# Fitting a nanobody to 3-isopropylmalate dehydratase

The binder covers a patch of strands and loops on the small subunit of a bacterial 3-isopropylmalate dehydratase. This surface mixes aromatic side chains, charged groups and exposed backbone. All structures and binding effects here are computed predictions, not measurements.

Target: MSAEKEPIEGRAWVFGDNIDTDQLAPVPSYMNKEPEEGCKMCLQAVDPDFAASVGKGDVFVAGNNLGIGSSREQAPQYLKMLGIRAVLAKSFARIFYRNTLNYGLPALVCAEAGRINPGDEVRVDPLAGTVENLTTGETLEAEPLPEHLLTMIADGGLLAHLEKKLTPGK

Starting nanobody: QVQLQESGGGLVQAGGSLRLSCAASGNVTVSGTTGWYRQAPGKEREFVAAIQGGGYTKYADSVKGRFTISRDNAKNTVYLQMNSLKPEDTAVYYCASNARRYWGQGTQVTVSS

The two are predicted to dock like this:
């Protein structure tokens, strides 16, 4: 599989305000479990269909304060493992925002995220800061990500990016 | 085999009310994301309302304040209470579960002026 950027286009999974790290990564999901098993519990208390039904390339959409609570690295890890390719929210908890980007998952502040409805098909351009709603025909603005972060994301996140820089001729 | 079944549609005068029901059966539940969509003749199917497992609700702007979505997990049923109905609400109303993976057959709502 090429490490080059794929188009970010998929079905929107829409949630409300204050989605927290206990909901994203419940304690049982990472206690004596590998992430491959634990990710199946992602958001189970909020939408029990999510982890089993989310498709590769789908887009996560939330309201204000996405990722509040503990600085639980499993929260963005699970979203990426389940196939989410971009995260949109009206606002993010600071540590969750940073962790999401570091895991190689674009996270964009989108003040108008509430206009996206469950199941809408959306196309996200993190460089341009645009969200095209292919279902409604609307285009929404999001805060674009700077090019250096997009390079890190394309490499697969912070660790993969650093490994690439430290491996001569690769 | 029917896994989502809508009921409660009918003919009503403008200003009236209807309550739609969406009953799930088999391996389909309404405990996750379940929603209502509608399609008027000659138009695209549009979002009306949704309820998630944690109780978060979302409404289309055109129905906010008039429609209320609710859920009864014991009956595996989601409801749409439609008040202050307008002729523009005339459509076939569909229930959808699992982020639109499962759809019912629809129930006709007709609002006369």
């Amino acid at each position: 599989m090429s490490a080059e950027k794929e188009p970010i286009e998929g079905r929107a999974w829409v949630f409300g305000d204050n989605i927290d790290t206990d909901q994203l990564a419940p304690v049982p999901s990472y206690m004596n479990k590998e992430p491959e098993e634990g990710c199946k519990m992602c958001l189970q208390a909020v939408d029990p269909d999510f982890a089993a039904s989310v498709g590769k390339g789908d887009v996560f959409v939330a309201g204000n304060n996405l990722g509040i609570g503990s600085s639980r690295e499993q929260a963005p890890q699970y979203l990426k493992m389940l196939g989410i390719r971009a995260v949109l929210a009206k606002s993010f908890a600071r540590i969750f925002y940073r962790n999401t980007l570091n895991y190689g998952l674009p996270a964009l502040v989108c003040a108008e995220a509430g206009r996206i409805n469950p199941g809408d098909e959306v196309r996200v351009d993190p460089l341009a800061g645009t969200v095209e709603n292919l279902t409604t025909g609307e285009t929404l603005e999001a805060e674009p990500l700077p090019e250096h972060l997009l390079t890190m994301i394309a490499d697969g996140g912070l660790l993969a990016h650093l490994e690439k820089k430290l491996t001569p001729g690769k | 085999q029917v896994q989502l079944q809508e009921s409660g549609g009918g003919l009503v005068q403008a200003g009236g009310s209807l309550r739609l029901s969406c009953a799930a059966s088999g391996n389909v539940t309404v405990s996750g994301t379940t929603g209502w969509y509608r399609q008027a003749p000659g138009k695209e199917r549009e979002f009306v309302a949704a309820i998630q497992g944690g109780g978060y609700t979302k409404y289309a702007d055109s129905v906010k304040g008039r429609f209320t979505i609710s859920r009864d997990n014991a009956k595996n049923t989601v409801y749409l209470q439609m008040n202050s109905l307008k002729p523009e609400d005339t459509a076939v109303y569909y229930c959808a579960s699992n982020a639109r993976r499962y759809w019912g057959q629809g129930t006709q709502v007709t609002v006369s002026s």

Numbering runs sequentially along each chain, without an antibody scheme. Every swap is in the binder, and each step is compared with the parent, the best design so far.

## 1. Q52N and G53S

In CDR2, Q52 hydrogen-bonds to the backbone of target V14 and rests against F15, while G53 pairs backbone to backbone with target V46. It seems from the prediction that this variant binds much more strongly, and it becomes the parent.

The shorter N52 only grazes target F15 and V46. S53 keeps the backbone pairing and adds packing against V46. Elsewhere, binder T33 meets target P118, and binder R100 loses its hydrogen bond to G119. The loop may sit more snugly, though neither swap can be credited alone.

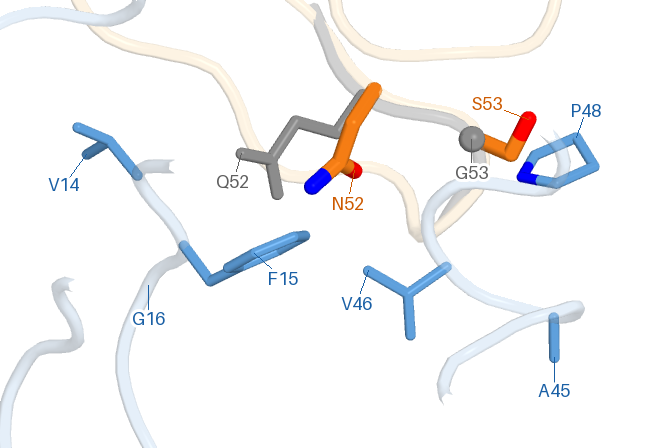
Q52N and G53S near target V14, F15 and V46, with old side chains gray, new ones orange and target residues blue. In every panel, a dashed line is a polar contact in that particular model; the text counts only contacts that most of the models share.

## 2. G32S and N52L

G32 in CDR1 brushes target D47, P48 and D49, and N52 lightly touches F15 and V46. Against the parent, this pair likely loses on predicted binding.

S32 hydrogen-bonds to both aspartates, and L52 packs against target V14 and F15. However, binder T33 loses its hydrogen bonds to D47, and binder F47 leaves P118. The new contacts may come at their neighbours' expense.

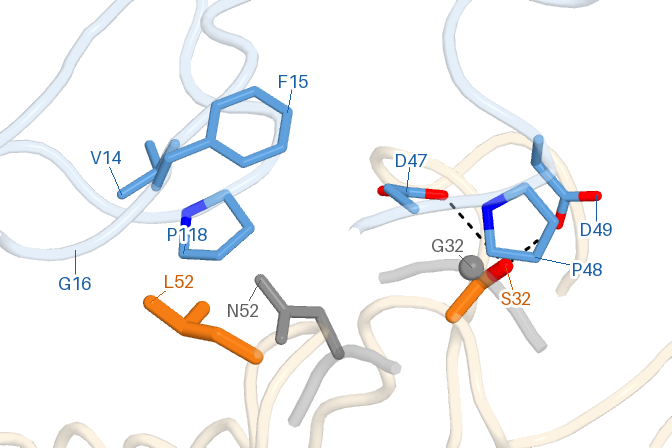
G32S and N52L near target V14, F15, D47 and D49.

## 3. S31W and K58S

S31 lies against target P48. K58, in CDR2, hydrogen-bonds to target N117 and the G114 backbone while packing along N117 and P118. Predicted binding deteriorates sharply.

No reliable pose emerges. Serine lacks lysine's reach, and tryptophan may crowd P48, so either could be responsible.

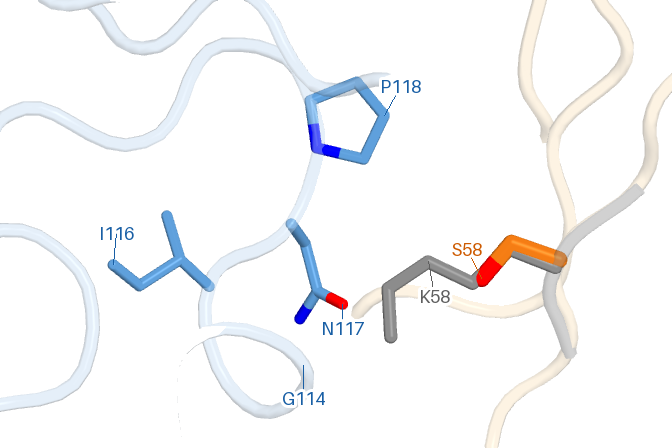
K58S, overlaid on the parent's pose, near target G114, N117 and P118.

## 4. A50E and Y56L

In CDR2, A50 skims target P118, and Y56 rests on F15 and G16. For this variant, predicted affinity falls steeply.

The model cannot place the binder with confidence. Glutamate may bring an unpaired charge beside proline, while leucine gives up a flat aromatic face.

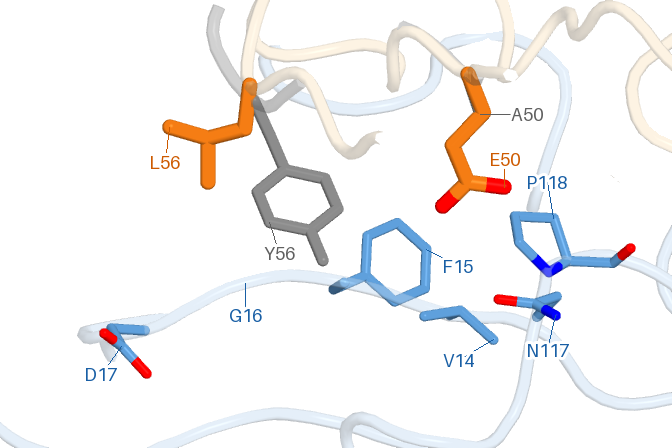
A50E and Y56L, overlaid on the parent's pose, near target F15, G16 and P118.

## 5. K58L and N98I

K58 bonds to target G114 and N117, whereas N98 in CDR3 only brushes target W13, D49 and S53. The variant seems to bind far less strongly in the model.

Its pose is uncertain. Both new side chains are pure hydrocarbon, and leucine cannot replace lysine's hydrogen bonds, which plausibly contributes.

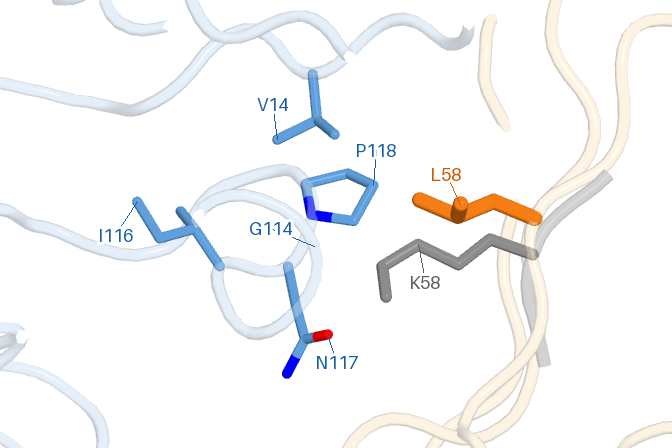
K58L near target G114, N117 and P118.

## 6. S53A and K58T

Binder S53 packs and pairs with target V46, and K58 reaches to G114 and N117. Against the parent, these swaps likely lose heavily on computed binding.

No dependable complex forms. Short threonine is the third replacement for K58 to accompany a large loss, suggesting that a long hydrogen-bond donor matters, although each came with another swap.

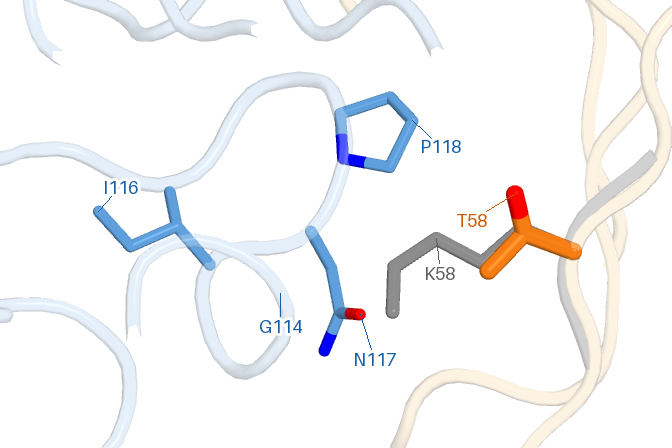
K58T, overlaid on the parent's pose, near target G114, N117 and P118.

## 7. A99F and R101Q

In CDR3, A99 sits on target W13, and R101 grazes target R11 and S53. Modelled binding deteriorates.

F99 spreads across target R11, W13 and G119, while Q101 makes no lasting contact. Binder N52 and S53 engage D47, and S53 bonds to the D49 backbone, but T33 loses its hold on D47 and P118. The rigid ring may shift the binder unfavorably, or the arginine may be missed.

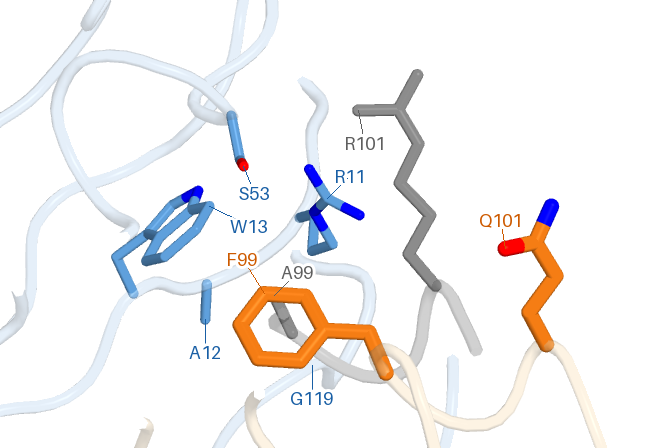
A99F and R101Q near target R11, W13 and G119.

## 8. G54D and Y56F

G54 in CDR2 pairs with the backbone of target V46, and Y56 covers F15 and G16. For this variant, expected affinity drops steeply.

The binding mode is unresolved. Phenylalanine keeps the ring, so suspicion leans toward G54D, since glycine permits close approaches and backbone angles that other residues resist.

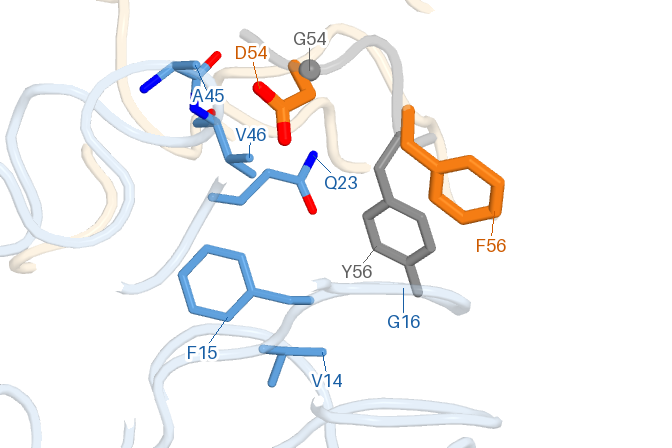
G54D and Y56F, overlaid on the parent's pose, near target F15, G16 and V46.

## 9. Y56R and N98R

Y56 lies over target F15 and G16, and N98 sits loosely by W13 and D49. This variant appears, by prediction, to bind much less strongly.

No convincing pose is found. Arginine could in principle pair with D49, but its bulk may not fit, and the ring at 56 is also gone.

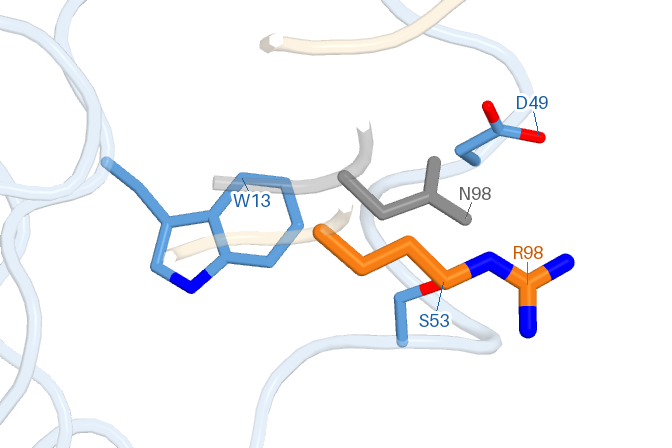
N98R near target W13, D49 and S53.

## 10. G54A and R100K

G54 meets the target V46 backbone. R100 in CDR3 packs against target G119 and forms a salt bridge with D120. Against the parent, the pair likely loses by a wide margin in predicted binding.

Although both swaps look conservative, the model finds no secure placement. Even a methyl group may be too much at 54, or lysine may poorly mimic arginine's broad, flat tip.

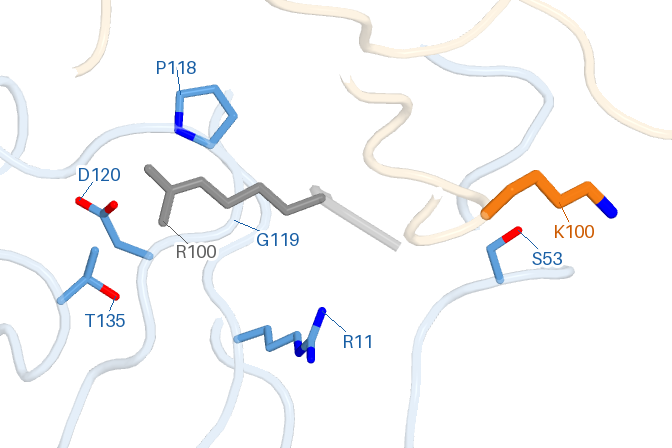
R100K, overlaid on the parent's pose, near target G119 and D120.

## 11. S53G and A99V

Binder S53, which packs on target V46, reverts to glycine, while A99 on target W13 gains a branched side chain. Computed binding weakens.

G53 keeps the backbone pairing but loses the packing. V99 stays on W13 and makes a backbone hydrogen bond to target R11. The result fits a useful role for the serine, without excluding a cost from valine.

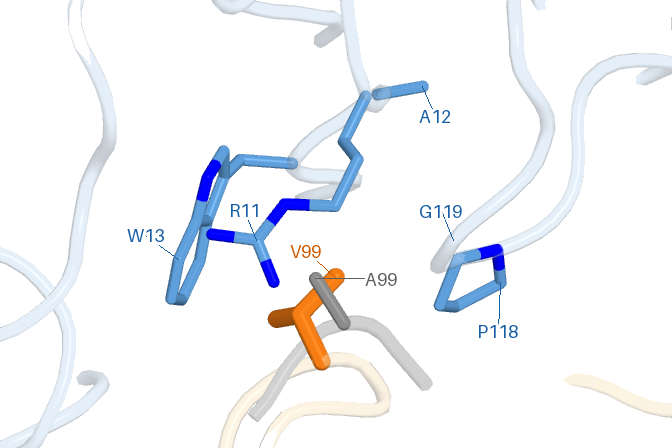
A99V near target R11, W13 and P118.

## 12. N98D and R101W

Both CDR3 residues touch the target lightly, N98 near W13 and D49, and R101 near R11. For this variant, predicted affinity falls far below the parent's.

There is no trustworthy pose. D98 may repel target D49, and tryptophan may disturb the short loop.

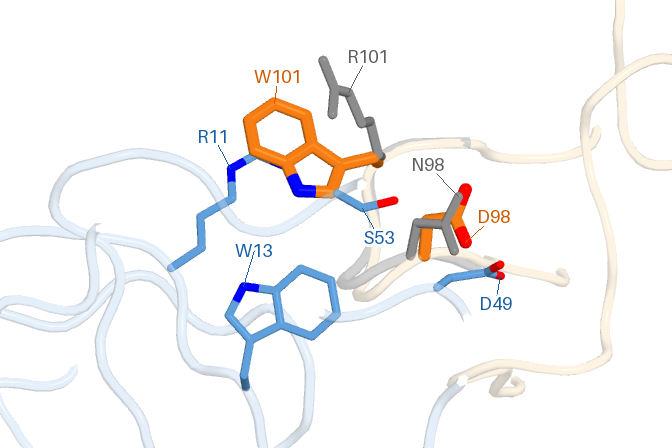
N98D and R101W, overlaid on the parent's pose, near target R11, W13 and D49.

## 13. N98E and R101L

The same positions change, again giving up glancing contacts around target W13, D49 and R11. The model suggests that this variant binds far less strongly.

The pose is again uncertain. Charge repulsion is possible, but neutral and positive replacements at 98 also accompany large losses. The sparse contacts do not explain this, and asparagine may help shape the loop.

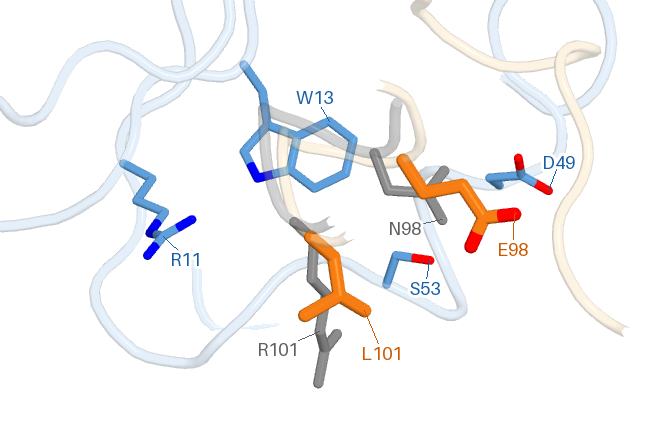
N98E and R101L, overlaid on the parent's pose, near target R11, W13 and D49.

## 14. G32A and Y56W

G32 skirts target D47 to D49, and Y56 rests on F15 and G16. Against the parent, these swaps likely lose on modelled binding.

A32 packs against D49, and W56 extends its coverage to target V14. Binder S53 trades its packing on V46 for a hydrogen bond to that residue's backbone. The added bulk may nudge the loops, but the contacts offer no clear cause.

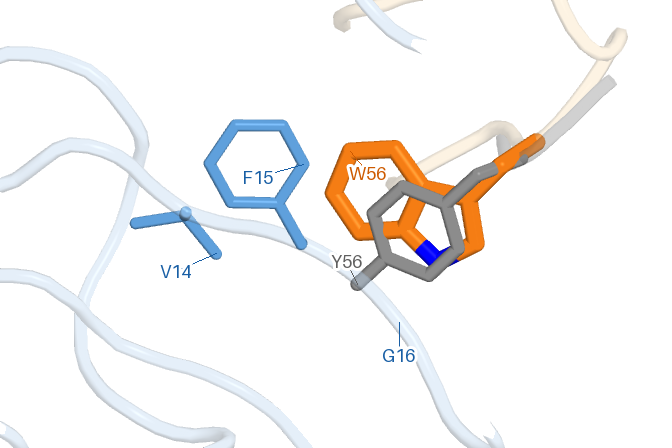
Y56W near target V14, F15 and G16.

## 15. S31E and G32D

S31 rests against target P48, and G32 lies near D47 and D49. Predicted binding deteriorates severely.

The binder has no well-defined placement. Setting carboxylates beside an already acidic loop probably causes repulsion.

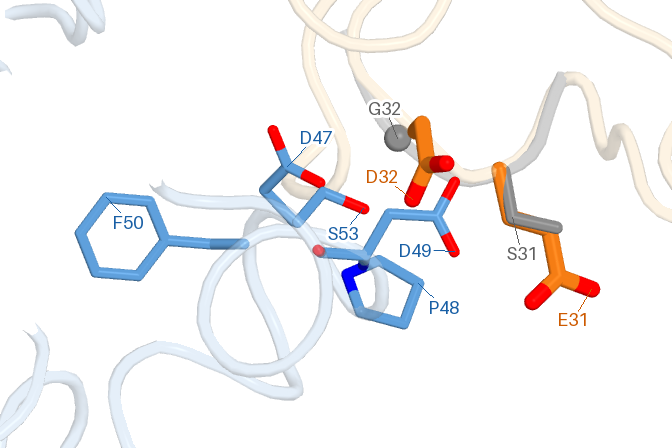
S31E and G32D, overlaid on the parent's pose, near target D47, P48 and D49.

## 16. T33V and A99L

T33 in CDR1 hydrogen-bonds to target D47 and packs on P118, while A99 touches W13. For this variant, predicted affinity rises, and it becomes the parent.

V33 makes only faint contacts, but L99 packs across target R11, W13, P118 and G119, with a backbone hydrogen bond to R11. Binder S53 leaves V46 to bond with D47 and the D49 backbone, N52 settles on D47, and K58 loses its packing on N117.

CDR2 thus takes over at D47, much as in step 7. Leucine may fit this patch better than phenylalanine or valine, though its effect cannot be separated from that of T33V.

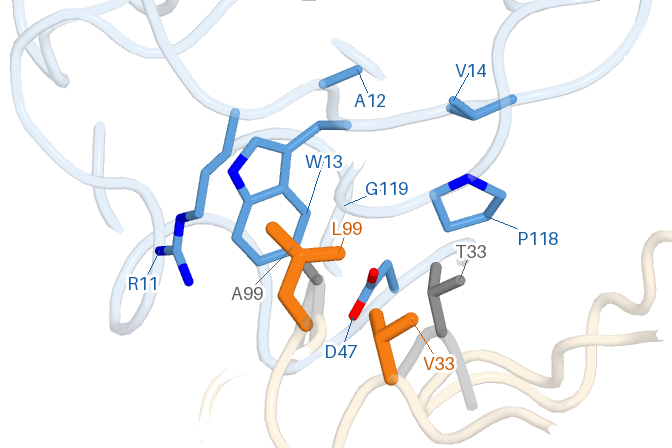
T33V and A99L near target R11, W13, D47 and P118.

## 17. N52Q and L99M

N52 now packs on target D47, and L99 covers the patch around W13. In the prediction, this variant seems to bind much less strongly than the new parent.

No credible pose remains. Both replacements are longer and more flexible, which may spoil a close fit at either site.

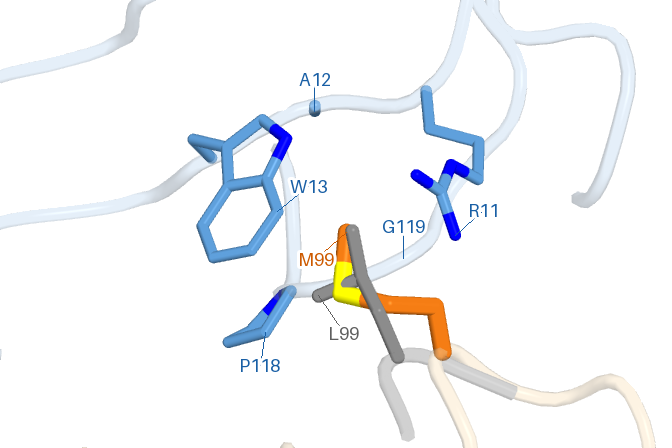
L99M near target R11, W13, P118 and G119.

## What this target wants

The best design comes from step 16 and carries T33V, Q52N, G53S and A99L. It is predicted to bind far better than the starting nanobody, with moderate confidence in its interface.

Final nanobody: QVQLQESGGGLVQAGGSLRLSCAASGNVTVSGVTGWYRQAPGKEREFVAAINSGGYTKYADSVKGRFTISRDNAKNTVYLQMNSLKPEDTAVYYCASNLRRYWGQGTQVTVSS

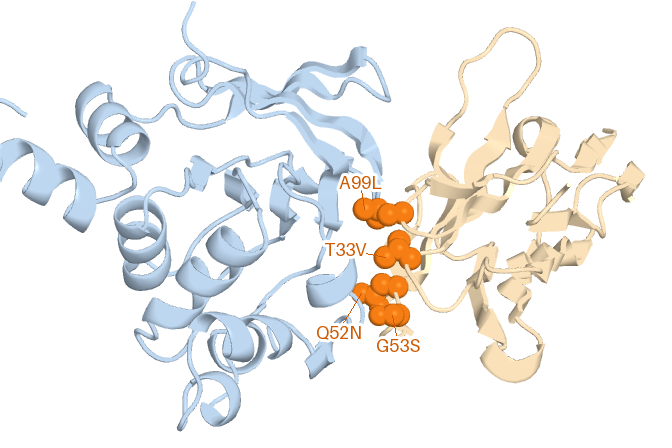
The final complex, with the target pale blue, the binder pale orange and changed side chains as orange spheres.

The predictions favor a medium-sized hydrophobic residue, leucine, at binder position 99 against target W13, paired with valine at 33. Compact polar residues at 52 and 53 suit the acidic D47 to D49 loop. Tyrosine at 56 covers F15 and G16, and lysine at 58 supplies the reach to bond with G114 and N117. Binder Y37, F47 and A50 gather around target P118, while R100 rests on G119.

The predictions also favor keeping glycine at 32 and 54, asparagine at 98 and arginine at 101, despite the last lying near the like charge of target R11. They disfavor acidic residues near target D47 and D49, shorter side chains at 58, and bulk added merely to gain contact. Because every swap is tested with a partner, these preferences remain inferences.